# Designing a minibinder for a bacterial DNA alkylation repair protein

The target is a bacterial DNA alkylation repair protein, or possibly one domain of it. Its binding site is mostly helical, with a stretch of loop alongside. The binder has 69 residues, with three helices and a short tail.

Target sequence: MSPARDGKEAEVAETTLTGTTVAEVMAELAELEDPKIRRVNEKHGDDHGVNLSKLRALAKRLKTQQELACRLWETGDTAARLLAILICRPKAFGRDQLDAMLREARSPKVHDWLVNYVVKKSPHAEDLRQTWSADQDPVVASAGWALTTERVAKKPEGLDLAGLLDVIEAQMKDAPDRLQWAMNHCLAQIGIEHAEHRARALDIGERLQVLKDYPTSPGCTSPFAPTWITEMVRRQGDR

Starting binder: MSEEKLKEFKKKIKEIFEKFGSPGSRLQRYFQLFKIYDKLNEEERKEFKELVKEKAYEEGLDDSVYKFF

Folding the sequences together gives this model.
Amino acid sequence: MSPARDGKEAEVAETTLTGTTVAEVMAELAELEDPKIRRVNEKHGDDHGVNLSKLRALAKRLKTQQELACRLWETGDTAARLLAILICRPKAFGRDQLDAMLREARSPKVHDWLVNYVVKKSPHAEDLRQTWSADQDPVVASAGWALTTERVAKKPEGLDLAGLLDVIEAQMKDAPDRLQWAMNHCLAQIGIEHAEHRARALDIGERLQVLKDYPTSPGCTSPFAPTWITEMVRRQGDR
Amino acid sequence: MSEEKLKEFKKKIKEIFEKFGSPGSRLQRYFQLFKIYDKLNEEERKEFKELVKEKAYEEGLDDSVYKFF
């Protein structure tokens, strides 16, 4: 029995994963660190400095490894969590695990990647969409509304679009910035994709005036929902 | 489209993604990109849309950024 293995017991246990350890991956991520990239990312609350193309190349070489992904996530390191997202098996995460992961994702990029690459592909996506969109934390709620907008655009069957408009009408004006943008996107998406709800979506946008003053050039599309809806409907007819 | 113009588009896209990288400003990227897109001719629009798609994929974003182009 080797007495020098206390610190190496974790490394040895990690080595049972197809010859790649968490320690080896973390060392490679450290070698990929770029101070210029870190400086840019930190301005946006993303504490990492790894070039994303190089990160994706590493993920491609590692391929899908759910156990390694979980261990990388557990490190709490932003680059490791981004890598975990790229190599995980999205359907292997439980509902409560995904919820905890979203709330742990302090880095905005990790938050977005978790939603876009994992949650959207999970069998728990719809349950989480409904739960999150009503959450008191506006960051969590914005994820739920992003998933809702995805459904409005791509899989509207079973959605209560009138009910979504009820919530937007009641809450969007006073919502915190991140949630307000997410709700406004959903309002516009409803008006663009669902003609039977367009008149109401336009009316809500005109009454609430959310993002009316967003600076736009003359003749350009605006995030102001009535302008956004009207212009996109016009362009769809041109296609 | 010229190689010089393609390089300029990539630079503009990168600058917008870096300026509007925070969660609260992320959708603003879309409207800044659309501001450029709207002034382009048909050939340039197709190339610009592909460059935006590549950048959005690199950044791990869904297609909501370029879907309305």

All structures and effects described here come from computational prediction of the interface, not from measurement. Each mutant is built on the best design so far and compared with it. Swapped residues always belong to the binder, and the residues they contact belong to the target.

## Helix 2 and its neighbours

What do F31M and E59K do together? F31 in helix 2 rests on target T221, S222, P223 and W228, while E59 in helix 3 forms a salt bridge with K109.

Result: The pair is predicted to weaken binding greatly, and the starting design stays. No reliable pose emerges. Lysine may repel target K109, though the missing ring could also matter.

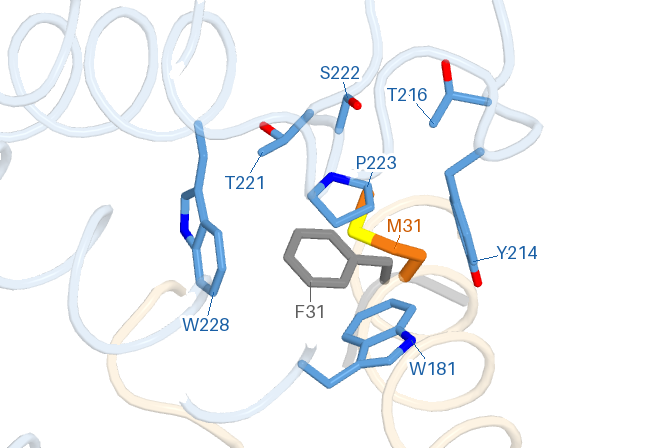
F31M overlaid on the earlier pose near target T221, P223 and W228, with the old side chain gray, the new one orange and target residues blue. Each close-up shows one of several predicted models, with close polar atoms joined by dashes; the text counts only contacts that most of the models share.

What if F31I replaces that ring instead, together with F68Y? In the tail, F68 lies against target Q189, I192, W228 and M232.

Result: Predicted binding strengthens greatly, and both swaps carry forward. The binder shifts, with I31 touching T221. Y68 packs against I192, M232 and Q236, hydrogen-bonds to E193, and reaches R235 and R239 through backbone hydrogen bonds. Its hydroxyl plausibly suits the polar edge of this greasy patch, but neither swap is tested alone.

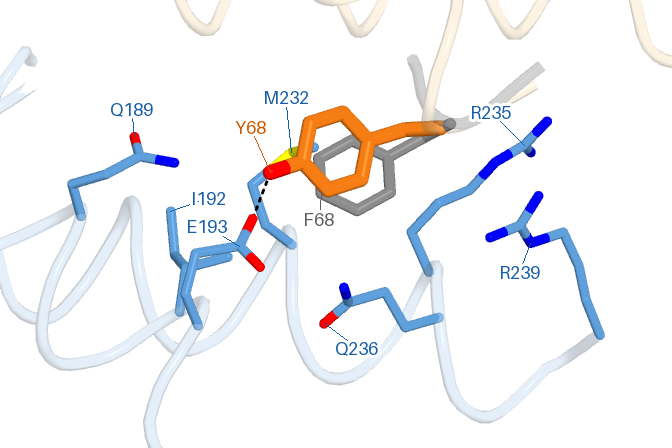
F68Y near target I192, E193 and M232, with the old binder overlaid on the new pose.

## Helix 3 and the tail

How does Y30L fare with E58I? Y30 touches target M232, and E58 hydrogen-bonds to S53 and contacts R56.

Result: This mutant is predicted to be strongly deleterious and is dropped. Its placement is uncertain. Isoleucine cannot make a side-chain hydrogen bond to S53, and leucine may cover M232 less well.

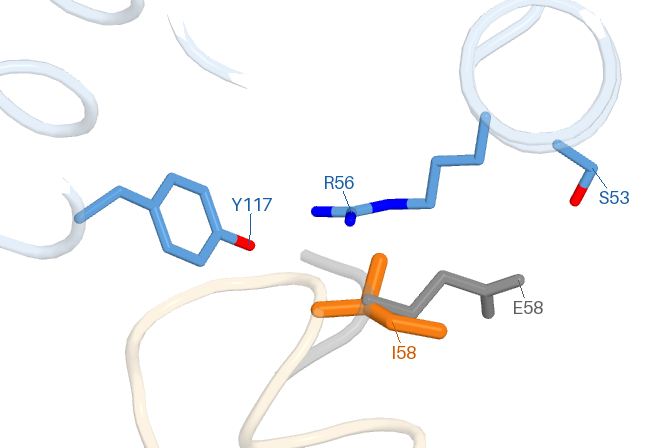
E58I overlaid on the earlier pose near target S53 and R56.

What about E58G with Y68R, changing the residues that hydrogen-bond to target S53 and E193?

Result: A large loss of binding is predicted, so neither stays. The model finds no dependable pose. Glycine removes a side chain and may loosen helix 3, while arginine may be unwelcome near target R235 and R239.

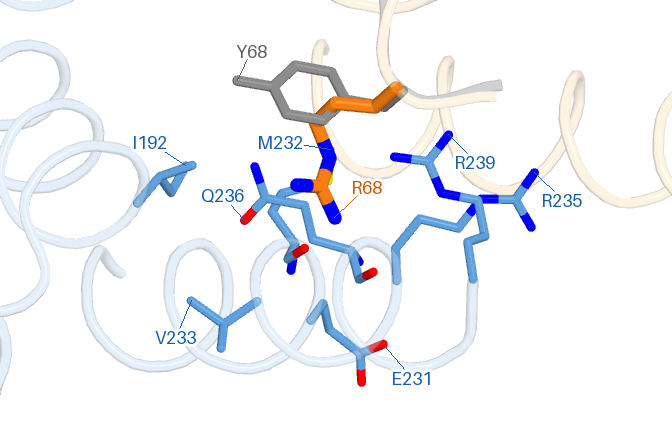
Y68R overlaid on the earlier pose near target M232, R235 and R239.

What follows from L27F, E58F and F69E? L27 sits against target T221, T227, W228, E231 and M232, E58 bonds to S53, and F69 makes backbone hydrogen bonds to R235 and R239.

Result: The trio is predicted to weaken binding sharply and is set aside. Without a trustworthy pose, no single swap can be blamed.

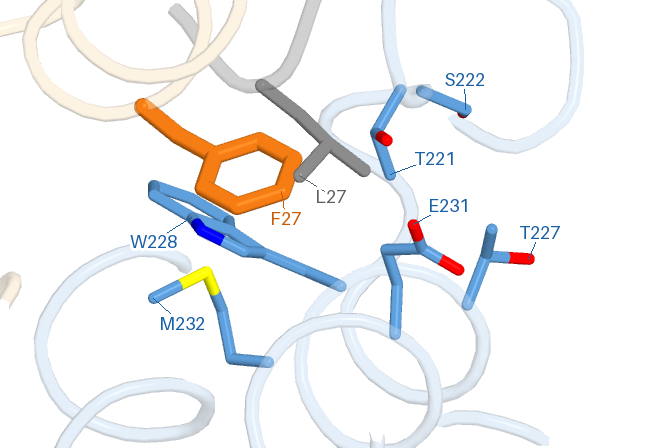
L27F near target T221, W228 and M232.

What is the effect of E58W, L61Y and Y68L? E58 meets target S53 and R56, L61 only grazes N116, and Y68 spans I192, E193 and M232.

Result: Predicted binding is much weaker, and the mutant is discarded. It has no settled placement. Giving up both the glutamate and the tyrosine hydroxyl may cost polar anchors.

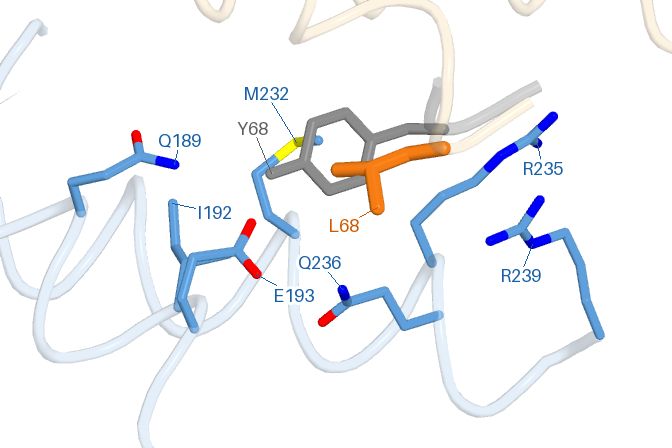
Y68L overlaid on the earlier pose near target I192, E193 and M232.

## The loops and adjoining helices

What happens with the loop swaps G24A, L61F and D62E? G24 lies loosely by target W181 and Y214, L61 skims N116, and D62 forms a salt bridge with K120.

Result: These swaps are predicted to be highly deleterious and are not kept. A24 remains peripheral, F61 and E62 only brush Y117, and the salt bridge disappears. Glutamate keeps the charge but may be too long to place it well.

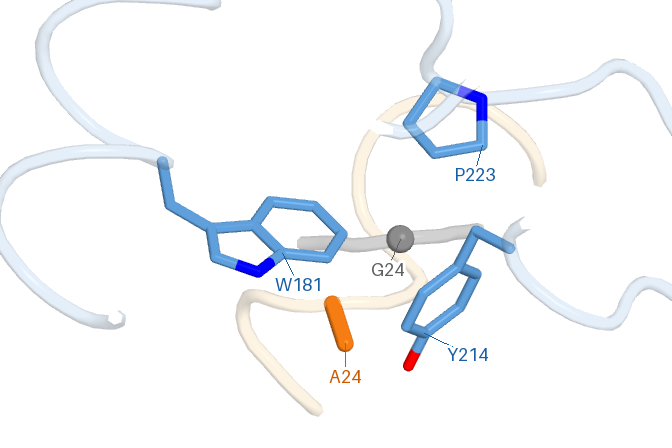
G24A near target W181, Y214 and P223.

How do Q28E and E59L compare? Q28 touches target C220 and hydrogen-bonds to T221, while E59 makes a backbone hydrogen bond to W113.

Result: The pair is predicted to weaken binding, so it is dropped. The binder moves, leaving E28 in faint contact with Y214 and L59 against R56. Losing the amide's bonds to T221 may contribute.

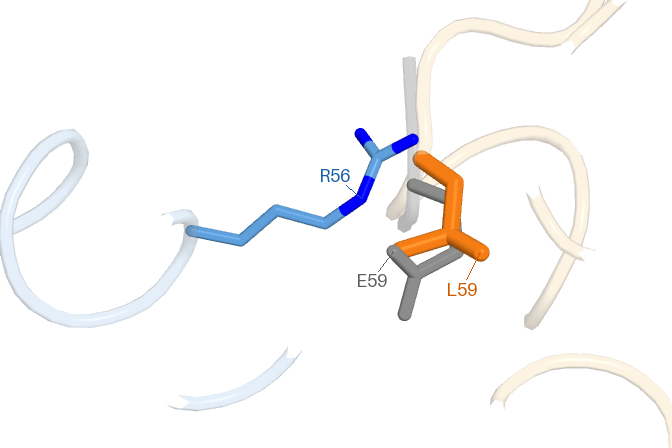
E59L near target R56, with the old binder overlaid on the new pose.

What do E58D and F69I change? E58 reaches target S53, and F69 makes backbone bonds to R235 and R239.

Result: Binding is predicted to weaken considerably, and neither is retained. No convincing pose forms. Aspartate may be too short to reach S53, although the tail swap could contribute.

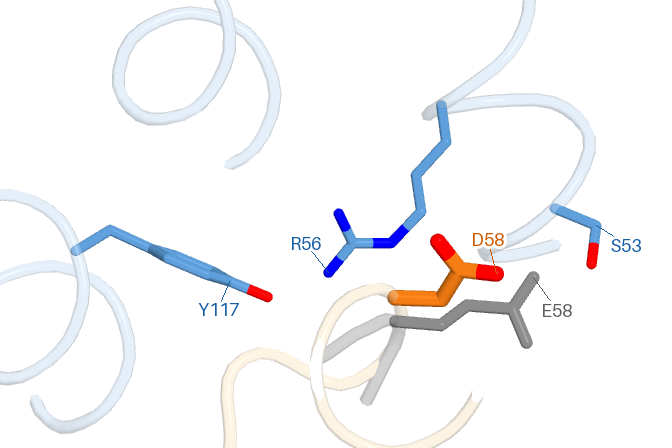
E58D overlaid on the earlier pose near target S53 and R56.

What if K19E accompanies I31F and Y68F, which restore the starting residues? K19 has no lasting contact, I31 touches target T221, and Y68 bonds to E193.

Result: The predicted effect is strongly deleterious, and the best design so far stands. The pose is unresolved. This fits the value of the earlier pair, but the charge reversal at position 19 clouds the comparison.

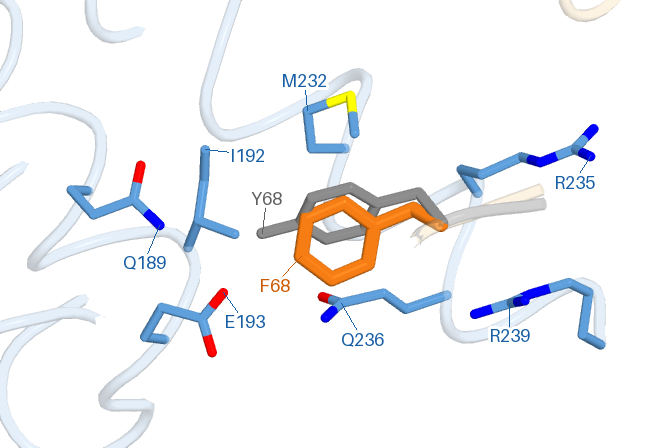
Y68F overlaid on the earlier pose near target I192, E193 and M232.

What comes of P23S, G24E and L27F? P23 rests on target W181, G24 lies lightly beside it, and L27 packs around W228.

Result: Together they are predicted to strengthen binding, and all three carry forward. In a shifted pose, S23 hydrogen-bonds to D112, E24 meets R178, and F27 packs against W181, H185, P223 and W228. An acid near arginine and a ring among aromatics both make chemical sense. L27F also appears in an earlier losing mutant, so its companions there may be responsible for that loss.

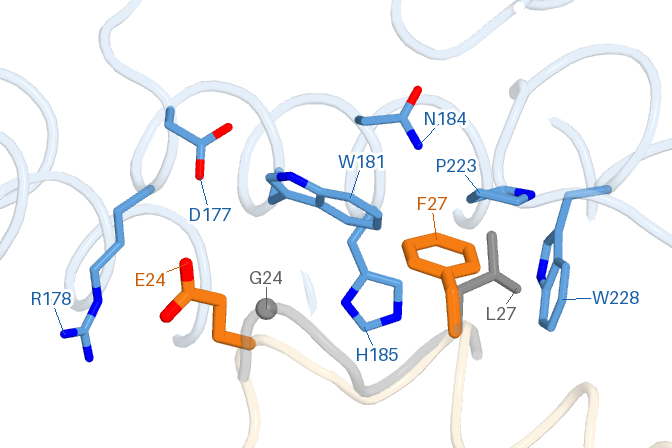
L27F and G24E near target R178, W181, H185 and W228, with the old binder overlaid on the new pose.

## Along helix 2 and across the site

What is the effect of I31L with Y57E? I31 now touches target C220, T221 and W228, while Y57 lies on R56 and makes backbone bonds to R56 and Y117.

Result: Predicted binding weakens markedly, and both are discarded. The binder shifts, L31 keeps only C220, and E57 keeps only the Y117 bond. Side-chain shape may matter at both positions, since even an opposite charge fails to hold R56.

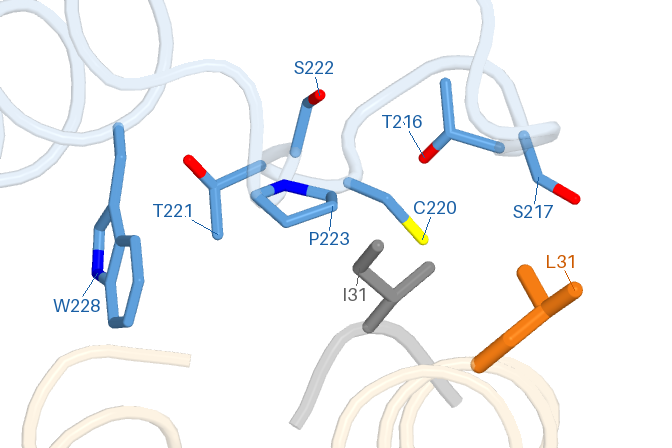
I31L near target C220, T221 and W228.

How do F34G, E58D and F69W fare? F34 covers target T221, W228, M232 and R235, E58 bonds to S53, and F69 now just skirts R235 and R239.

Result: This combination is predicted to be deleterious and is left behind. In the altered pose, G34 has no steady partner, D58 loses S53 but keeps the backbone bond to R56, and W69 adds little. Lost packing and shorter reach are plausible causes.

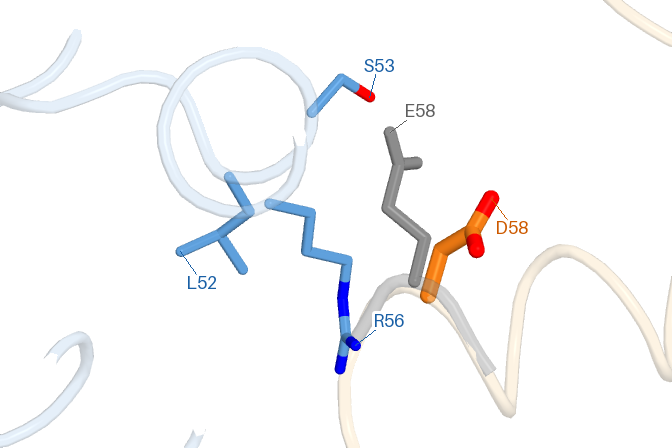
E58D near target L52, S53 and R56.

What about D38L with Y66R? D38 forms a salt bridge with target R235, and Y66 hardly reaches R239.

Result: A steep drop in binding is predicted, so neither stays. No credible pose remains. Removing an acid and adding a base probably suits these target arginines poorly.

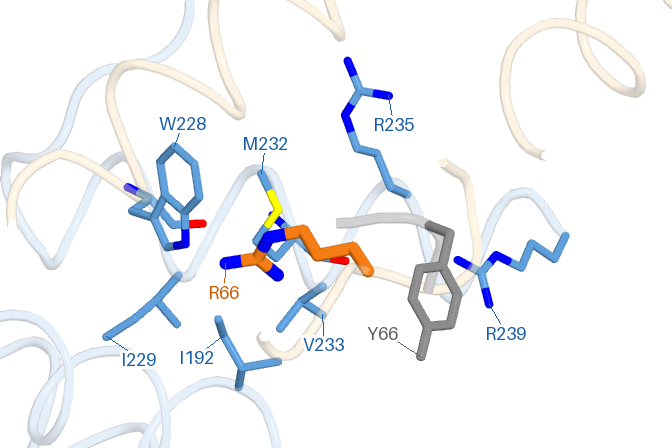
Y66R overlaid on the earlier pose near target M232, R235 and R239.

What if D38S replaces that partner of target R235, alongside K35I? K35 leans on C220.

Result: The mutant is predicted to weaken binding and is not adopted. The binder shifts, I35 touches S217, and S38 has no regular contact. Both losing mutants at position 38 remove its charge, suggesting that the salt bridge helps.

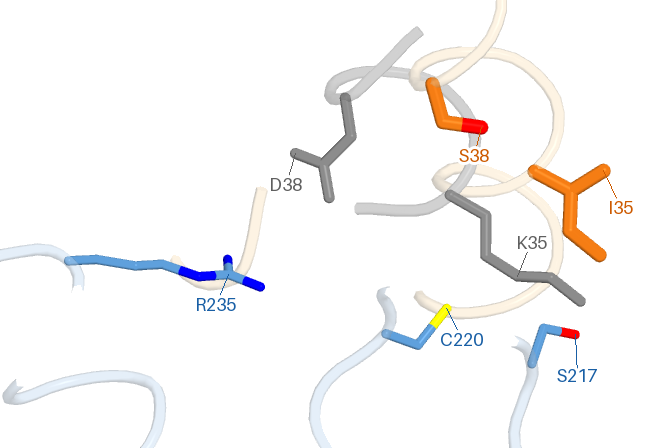
K35I and D38S near target S217, C220 and R235.

What do R26K and S64D do? R26 packs against and hydrogen-bonds to target H185, while S64 has no consistent partner.

Result: The pair is predicted to be beneficial and becomes the best design so far. K26 lies against H185 and W228, and D64 only grazes Q189. Binder F27 leaves W181 and H185 and gains T221. Lysine's slimmer tip may fit better, but the contacts do not clearly explain the gain.

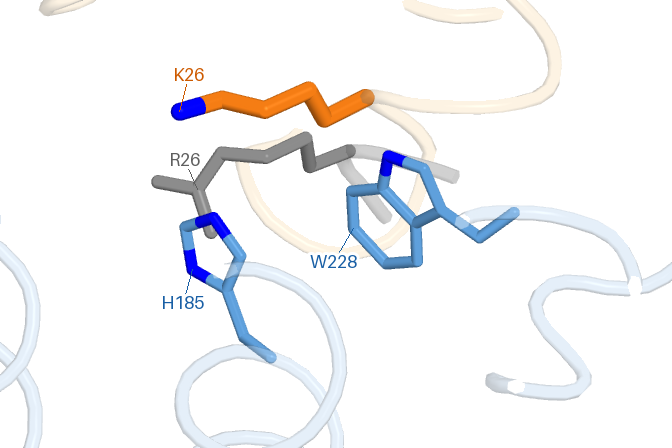
R26K near target H185 and W228.

How does E58R fare with L61F? E58 contacts target S53 and R56, while L61 has slight contact with N116.

Result: Binding is predicted to weaken substantially, and both are dropped. The pose shifts, R58 loses S53 and scarcely meets R56, and F61 finds no stable partner. Repulsion between the arginines may add to the cost of the lost hydrogen bond.

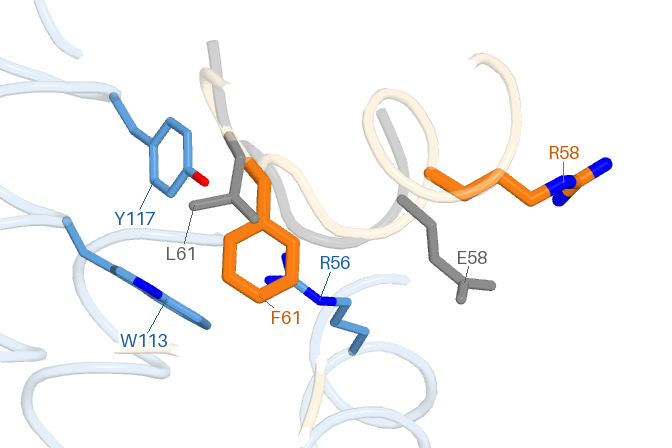
E58R and L61F near target R56, W113 and Y117, with the old binder overlaid on the new pose.

## What this target wants

The best design overall carries P23S, G24E, R26K, L27F, F31I, S64D and F68Y. It is predicted to bind much more strongly than the start, with a confidently modelled interface.

Final binder: MSEEKLKEFKKKIKEIFEKFGSSESKFQRYIQLFKIYDKLNEEERKEFKELVKEKAYEEGLDDDVYKYF

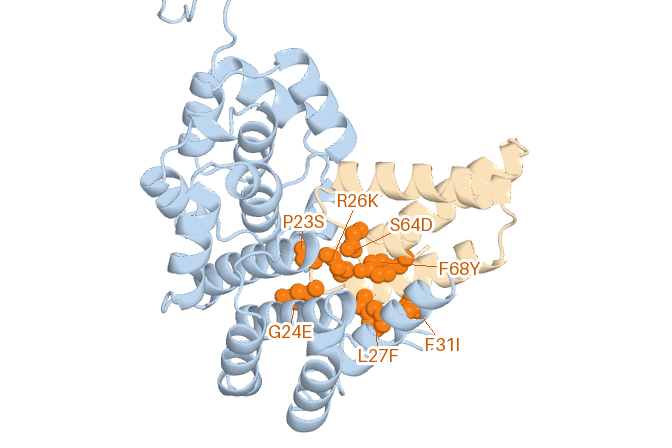
The whole final complex, with the target pale blue, the binder pale orange and side chains that differ from the start as orange spheres.

The predictions favor a largely hydrophobic face on helix 2, with binder F27, Y30, I31 and F34 covering the target surface around W228, E231 and M232. Beside it, they favor a small hydrogen-bonding serine at 23 facing target D112, glutamate at 24 by W181, and lysine at 26 against H185 and W228. In the tail, tyrosine at 68 combines packing on target I192 and M232 with a hydrogen bond to E193.

They also favor keeping the binder's acids: D38 for target R235, E58 for S53, E59 for K109 and D62 for K120, with the Y57 ring on R56. Every mutant that replaces E58 is predicted to bind more weakly, even with aspartate. The changes to avoid are removing or resizing these acids, adding positive charge near the target's arginines and lysines, and stripping away aromatic packing. Because every mutant combines swaps, these preferences for individual positions remain inferences.